# Antibody replacements on a LuxR-family protein from Pontibacter

The surface covered by this antibody Fv was mostly helical and rich in charge, with glutamates and arginines surrounding small hydrophobic patches and loops at the edges. It belonged to the target, a LuxR-family regulatory protein from Pontibacter. Every structure and every verdict on binding here was computed, not measured.

Target sequence: MLKNVQLLNKQECQVIAYLADGLTHEQIGKKLEWSELTVESRLEEMMRKLNMSHSYQLISWAYLEGVLK

Starting design: VH: EVQLVQSGAEVKKPGESLKISCKGSGYNFTSSDIGWVRQMPGKGLEWMGMIFVNESDSRYSPSFQGQVTISADKSITTAYLQWSSLKASDTAMYYCARLTGSKSERESAPWGQGTLVTVSS VL: DIVMTQTPLSSPVTLGQPASISCRSSQSNIYEFAKNWLSWLQQRPGQPPRLLIYKVSNRASGVPDRFSGSGAGTDFTLKISRVEAEDVGVYYCMQIREFIGTFGGGTKVEIK

Predicted complex (target, then binder):
Amino acid sequence: MLKNVQLLNKQECQVIAYLADGLTHEQIGKKLEWSELTVESRLEEMMRKLNMSHSYQLISWAYLEGVLK
Amino acid sequence: EVQLVQSGAEVKKPGESLKISCKGSGYNFTSSDIGWVRQMPGKGLEWMGMIFVNESDSRYSPSFQGQVTISADKSITTAYLQWSSLKASDTAMYYCARLTGSKSERESAPWGQGTLVTVSS
Amino acid sequence: DIVMTQTPLSSPVTLGQPASISCRSSQSNIYEFAKNWLSWLQQRPGQPPRLLIYKVSNRASGVPDRFSGSGAGTDFTLKISRVEAEDVGVYYCMQIREFIGTFGGGTKVEIK
């Protein structure tokens, strides 16, 4: 189930890092100067690109692929 | 006062270019996501696309992809809708709307007053 | 490609009586994190649309409490508990997913 990490840009990877740190969507938006809707829409897009349905899959994948350390 | 003020009505001929504007005031620019909506005469609302103003990242409904350009200038909190070559079928009212931001900004999410674009020979 | 289906198309209502407008999305969201970005808009005759309800059930600033929204999954409802003359207009539901908005076809509320 490994996914191509090149499907994500730098800010998408930052969103994943913030999720792993336990930030809410609103808190992530504050960090990135995005609306909560934008954060959620980006997550939906990432999940679709990676064929995932749960954010735990996204975080686990990110550690396995070295996106997160 | 949070508001979106759009540029004035336009009367154009087919083949001409046009750029209409939507200026926001009274709100936090960094949370601004602006959508553009078309309403043809006597019809309902149609989503054209949106822009993340801070990122200058535009996204389009499939039926409008390649038909218009959505852009913004965050230094003056203004979003734009642009045609390179107008058609008579572009005759419509065009609205901008602030889609979302923080909770307080969402609660006062305004719509612009509309810009009537008339395209006729 | 999400389709939002509104019913009824027209809702003639006696002044002071309730009105109920339904909106159905052709697709449910499959993501566990999804907050439902469903909004209700009001467009009075000759005016731009205005936001009434966001995220299914939250009233926008300045919206009277006679307006309420509810729903989950694919089915959503806007209720007006006691229709007033100023409530005449067309009501739209709108849902946003992956940066794409989709409007319902509209429901005309009028006084009979």

Residues are numbered sequentially along each chain, not by an antibody scheme. Binder residues carry VH or VL, and unprefixed residues belong to the target. Each candidate was built on and compared with the template, the best design up to that point.

## 1. VL W37Y

VL Trp37, in CDR-L1, lay against Glu36, Leu37 and Glu40 and hydrogen-bonded to Glu40. With tyrosine there, computed binding held level, and the template stayed. The smaller ring kept the bond and packing at Glu40 but lost the other contacts, while VL Lys35 lost its salt bridge to Glu36. The full indole seemed dispensable.

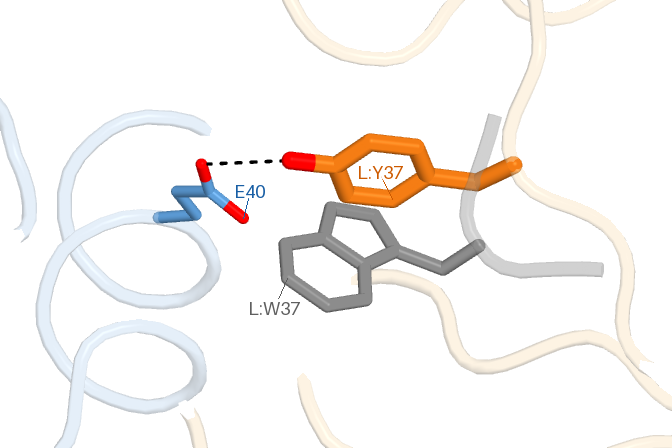
VL W37Y beside Glu40, with the old binder laid onto the new pose, the old side chain gray, the new one orange and the target blue. Throughout, dashed lines are the polar contacts of just the one model drawn; the discussion ignores those that don't recur across predictions.

## 2. VL I96Y

In CDR-L3, VL Ile96 made a hydrophobic contact with Leu37. The candidate ranked about the same and was set aside. Tyrosine also rested on Leu37, suggesting that either a branched chain or a ring could cover it.

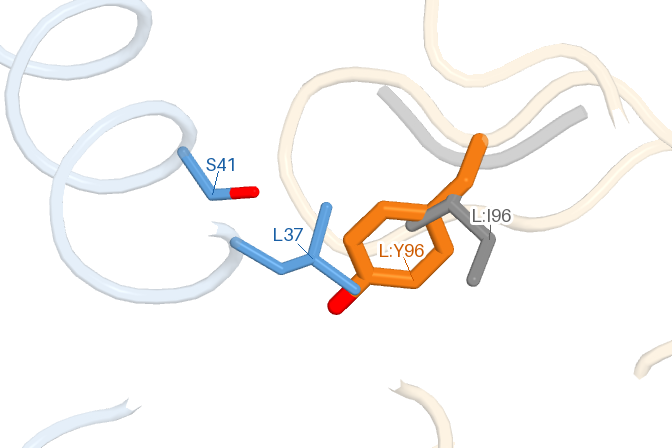
VL I96Y with Leu37 and Ser41.

## 3. VH R59K / VL E32N

VH Arg59 formed a salt bridge with Glu45 while sitting near the like-charged Arg42. VL Glu32 touched His54 and Ser55 and hydrogen-bonded to the serine's side chain and backbone. Predicted binding was essentially unchanged, and neither replacement was kept. Lysine reproduced both the attraction and the repulsion, and asparagine preserved the Ser55 bonds, which apparently needed no negative charge.

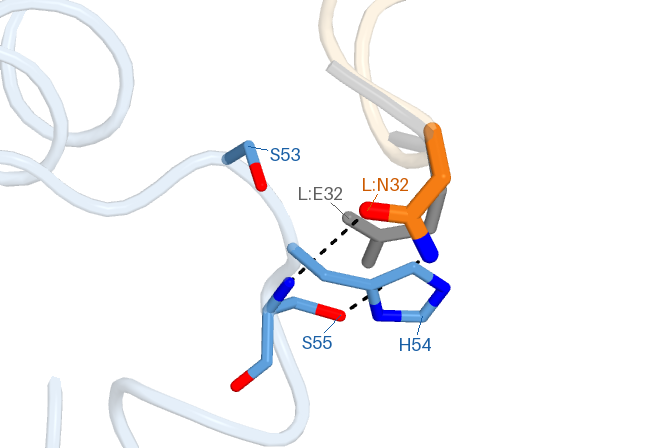
VL E32N with Ser53, His54 and Ser55.

## 4. VL E32S/A34G

VL Glu32 was the partner of His54 and Ser55, whereas VL Ala34 only grazed Glu40 and Glu44. This pair ranked alongside the template without displacing it. Serine gave up Ser55 but hydrogen-bonded to His54 and, backbone to backbone, to Ser53; glycine made no lasting contact. The new bonds may have offset the old.

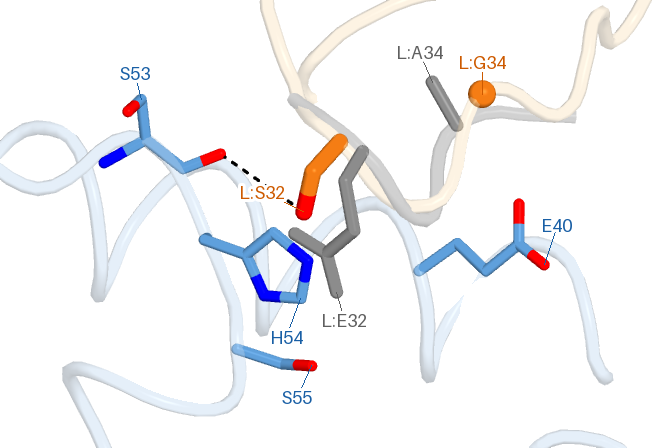
VL E32S/A34G with Glu40, Ser53, His54 and Ser55.

## 5. VH R106G

VH Arg106 sat in CDR-H3 without any consistent contact with the target. Computed binding went up with glycine, and this candidate became the template. Glycine did not engage the target either, and VL Tyr31 lost a hydrogen bond to the Glu44 backbone, so the contacts did not explain the gain. A change in the loop's preferred shape or charge was one possibility.

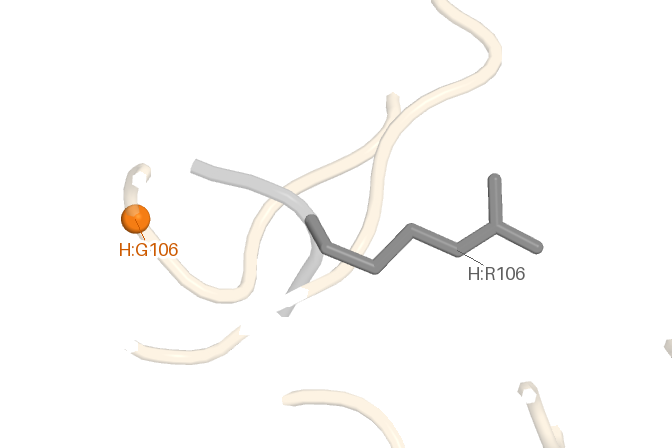
VH R106G, with the old binder laid onto the new pose and no target residue near enough to draw.

## 6. VL R97V

VL Arg97, in CDR-L3, only brushed Glu44. Valine made no appreciable difference to the ranking, so the template stood. It met Glu44 just as lightly, which suggested a marginal position. Elsewhere, VH Asp33 and VH Leu99 settled against Leu37 and VH Glu55 paired with Arg42, while contacts with Glu26, Glu33 and Ser53 lapsed.

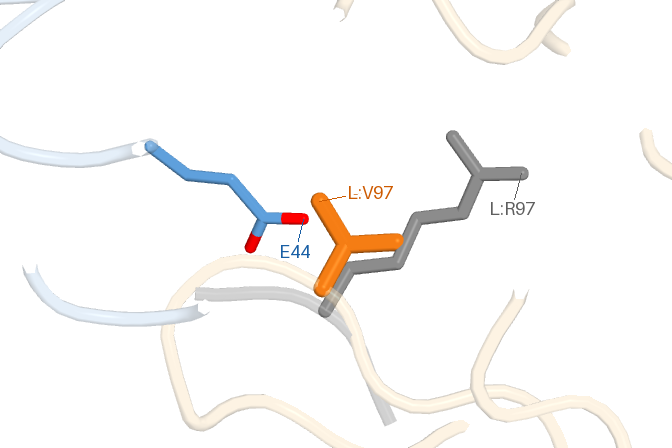
VL R97V with Glu44.

## 7. VL E32D/F99Y

VL Glu32 held His54 and Ser55, and VL Phe99 lay across Thr38, Ser41 and Arg42, its backbone hydrogen-bonded to Ser41. The candidate was predicted to bind worse and was dropped. Aspartate kept the glutamate's contacts, but tyrosine lost the Thr38 packing and the Ser41 bond. The added hydroxyl may have shifted the ring, although neither replacement was tested alone.

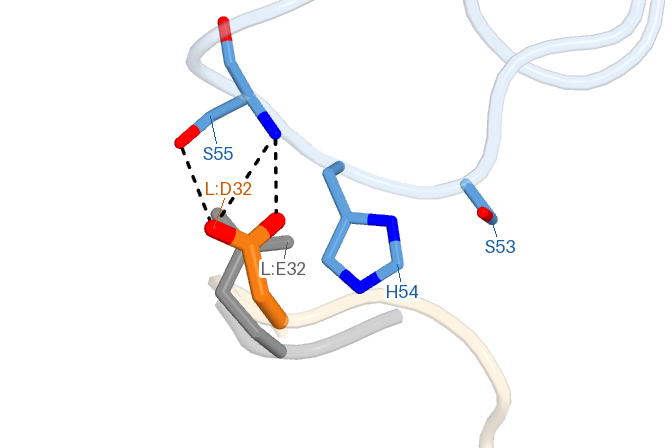
VL E32D with Ser53, His54 and Ser55.

## 8. VH N54Y

From CDR-H2, VH Asn54 hydrogen-bonded to the backbone of Glu33 in a target loop. Tyrosine sent computed binding down, and asparagine stayed. The ring leaned on Glu33 without making that bond, and VH Ser104 lost a hydrogen bond to Glu26. A compact amide probably suited this exposed backbone better than a bulky ring.

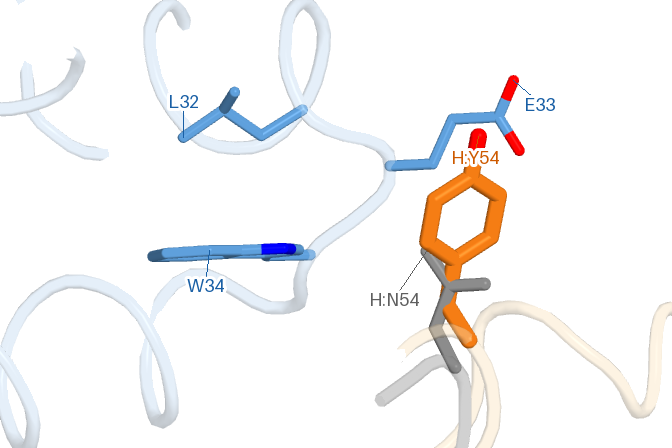
VH N54Y with Leu32, Glu33 and Trp34.

## 9. VH D57Y

VH Asp57, also in CDR-H2, formed a salt bridge with Arg42. This candidate ranked worse and was not carried forward. Tyrosine lay against Arg42 and hydrogen-bonded to both it and Glu45. Those neutral contacts apparently could not replace a negative charge beside the arginine.

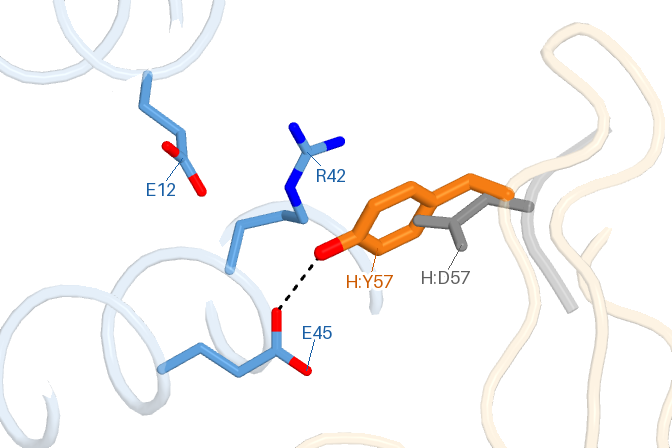
VH D57Y with Glu12, Arg42 and Glu45.

## 10. VH E55D / VL R97V

VH Glu55 hydrogen-bonded to Gln11, and VL Arg97 skimmed Glu44. Together the replacements were predicted to bind better, and both entered the template. Aspartate traded Gln11 for a salt bridge with Arg42, while valine remained peripheral.

Because VL R97V alone had been neutral, the gain pointed to VH E55D, at least alongside that valine. VH Glu55 had also reached Arg42 in several candidates that ranked no better, so the shorter side chain perhaps made the bridge with better geometry or less loss of flexibility.

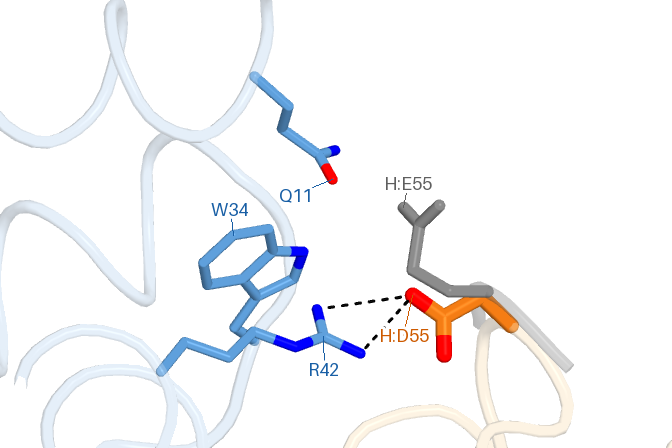
VH E55D with Gln11, Trp34 and Arg42.

## 11. VH D55E / VL A34N

VH Asp55 was now paired with Arg42, and VL Ala34 made glancing contact with Glu44. Computed binding went down, leaving the template in place. The restored glutamate left Arg42 to hydrogen-bond with Gln11 and Trp34, and asparagine found no stable partner. This fitted a preference for aspartate at VH position 55, though a cost from VL A34N could not be excluded.

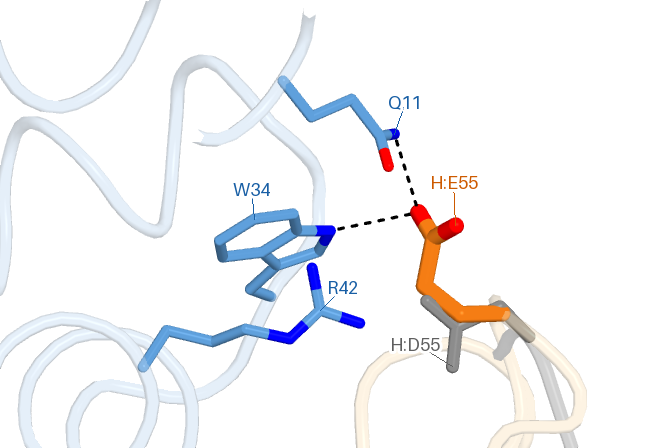
VH D55E with Gln11, Trp34 and Arg42.

## 12. VL W37L

VL Trp37 still covered Glu36, Leu37 and Glu40, with its hydrogen bond to Glu40. The leucine candidate was predicted to bind about equally well and was not adopted. Leucine scarcely reached Glu40 and Glu44, so the tryptophan's contacts probably contributed less than their extent implied.

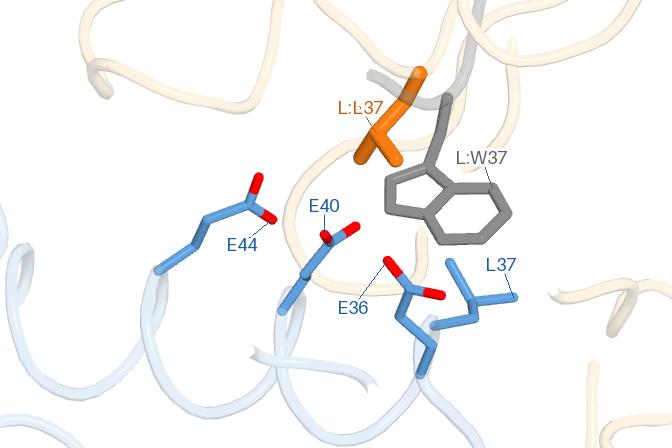
VL W37L with Glu36, Leu37, Glu40 and Glu44.

## 13. VH R59I / VL F33R

VH Arg59 bridged to Glu45 near Arg42, while VL Phe33 nestled among His25, Glu40, Leu43, Glu44 and Met47. The candidate ranked far worse and was discarded. Its modelled placement was too uncertain for new contacts to be read. Putting a charge into the partly hydrophobic site of VL Phe33 was plausibly costly, as was removing the Glu45 salt bridge, but the effects could not be separated.

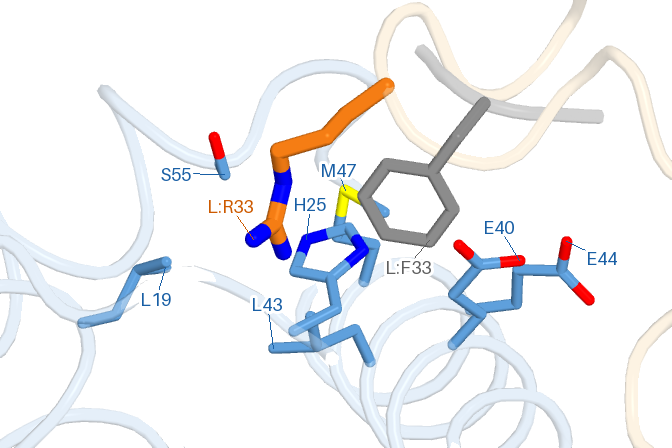
VL F33R with nearby target residues, including His25, Leu43, Glu44 and Met47.

## 14. VH F52V

The ring of VH Phe52, in CDR-H2, rested on Trp34 and Thr38. With valine, computed binding went up, giving a new template. Valine retained only Thr38, but VH Ser31 gained packing on Glu33 and a backbone-to-backbone hydrogen bond with Ser35. VH Asn54 also moved its bond from the backbone of Glu33 to that of Leu32. Less bulk may have let the VH loops fit this target loop more closely.

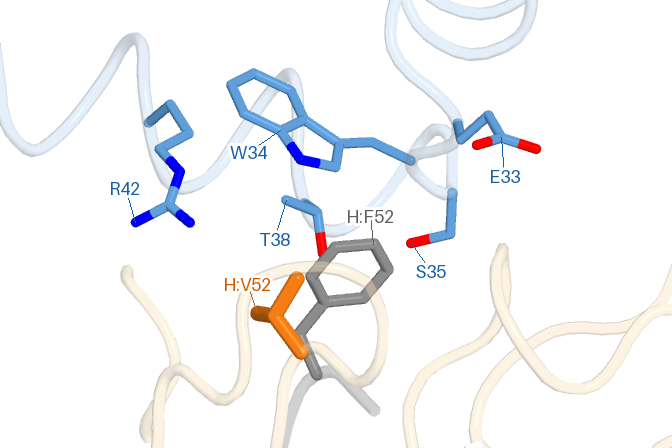
VH F52V with Glu33, Trp34, Ser35, Thr38 and Arg42.

## 15. VL W37R

In this template too, VL Trp37 touched Glu36 and Leu37 and bonded to Glu40. Arginine left the ranking about where it was, and tryptophan was retained. The new side chain lay along Leu37 and Glu40 and formed salt bridges with Glu40 and Glu44. Meanwhile, VL Asn36 lost its bond to Glu40, and the backbones of VL Glu32 and VL Phe33 lost theirs to Glu44, so gains and losses may have cancelled.

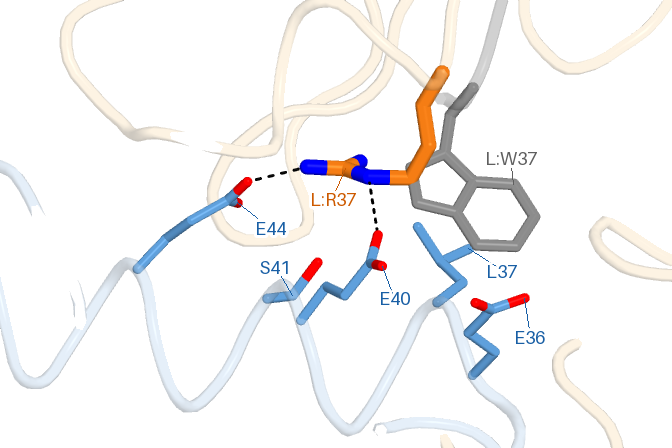
VL W37R with Glu36, Leu37, Glu40, Ser41 and Glu44.

## The best design and what the target wanted

Candidate 14 was the best overall and was predicted to bind far better than the start, with a confidently modelled interface. It carried VH F52V/E55D/R106G and VL R97V.

Final design: VH: EVQLVQSGAEVKKPGESLKISCKGSGYNFTSSDIGWVRQMPGKGLEWMGMIVVNDSDSRYSPSFQGQVTISADKSITTAYLQWSSLKASDTAMYYCARLTGSKSEGESAPWGQGTLVTVSS VL: DIVMTQTPLSSPVTLGQPASISCRSSQSNIYEFAKNWLSWLQQRPGQPPRLLIYKVSNRASGVPDRFSGSGAGTDFTLKISRVEAEDVGVYYCMQIVEFIGTFGGGTKVEIK

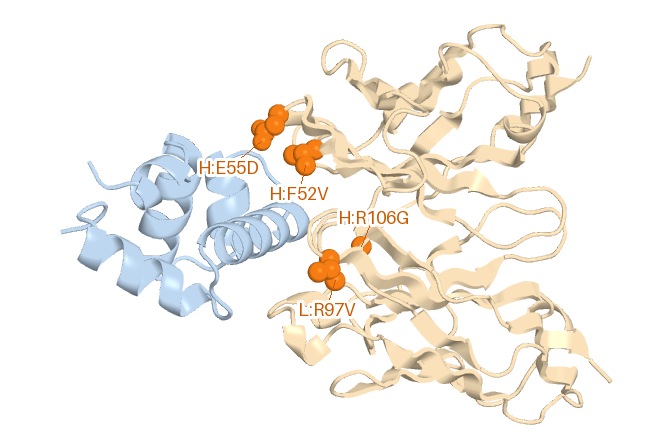
The whole final complex, with the target pale blue, the binder pale orange and the side chains that differ from the start as orange spheres.

On VH, the predictions favored short acidic side chains, VH Asp55 and VH Asp57, facing Arg42. Near the target's Leu32 to Thr38 stretch, they favored compact residues: hydrophobic VH Val52 and hydrogen-bonding VH Asn54. Glycine was preferred to arginine at VH position 106, for reasons the contacts left open.

On VL, the favored designs kept VL Phe33 against Leu43 and Met47, and VL Phe99 across Thr38, Ser41 and Arg42. Salt bridges from VL Lys55 to Glu36, VL Glu98 to Arg48 and VH Arg59 to Glu45 supplemented these rings, though none of these positions was tested alone. There was latitude at VL position 37, in the choice of isoleucine or tyrosine at VL position 96, and for neutral polar residues at VL position 32.

The predictions argued against tyrosine at VH position 54 or 57, against the pairs VL E32D/F99Y and VH D55E / VL A34N, and most strongly against making VL position 33 charged while making VH position 59 hydrophobic.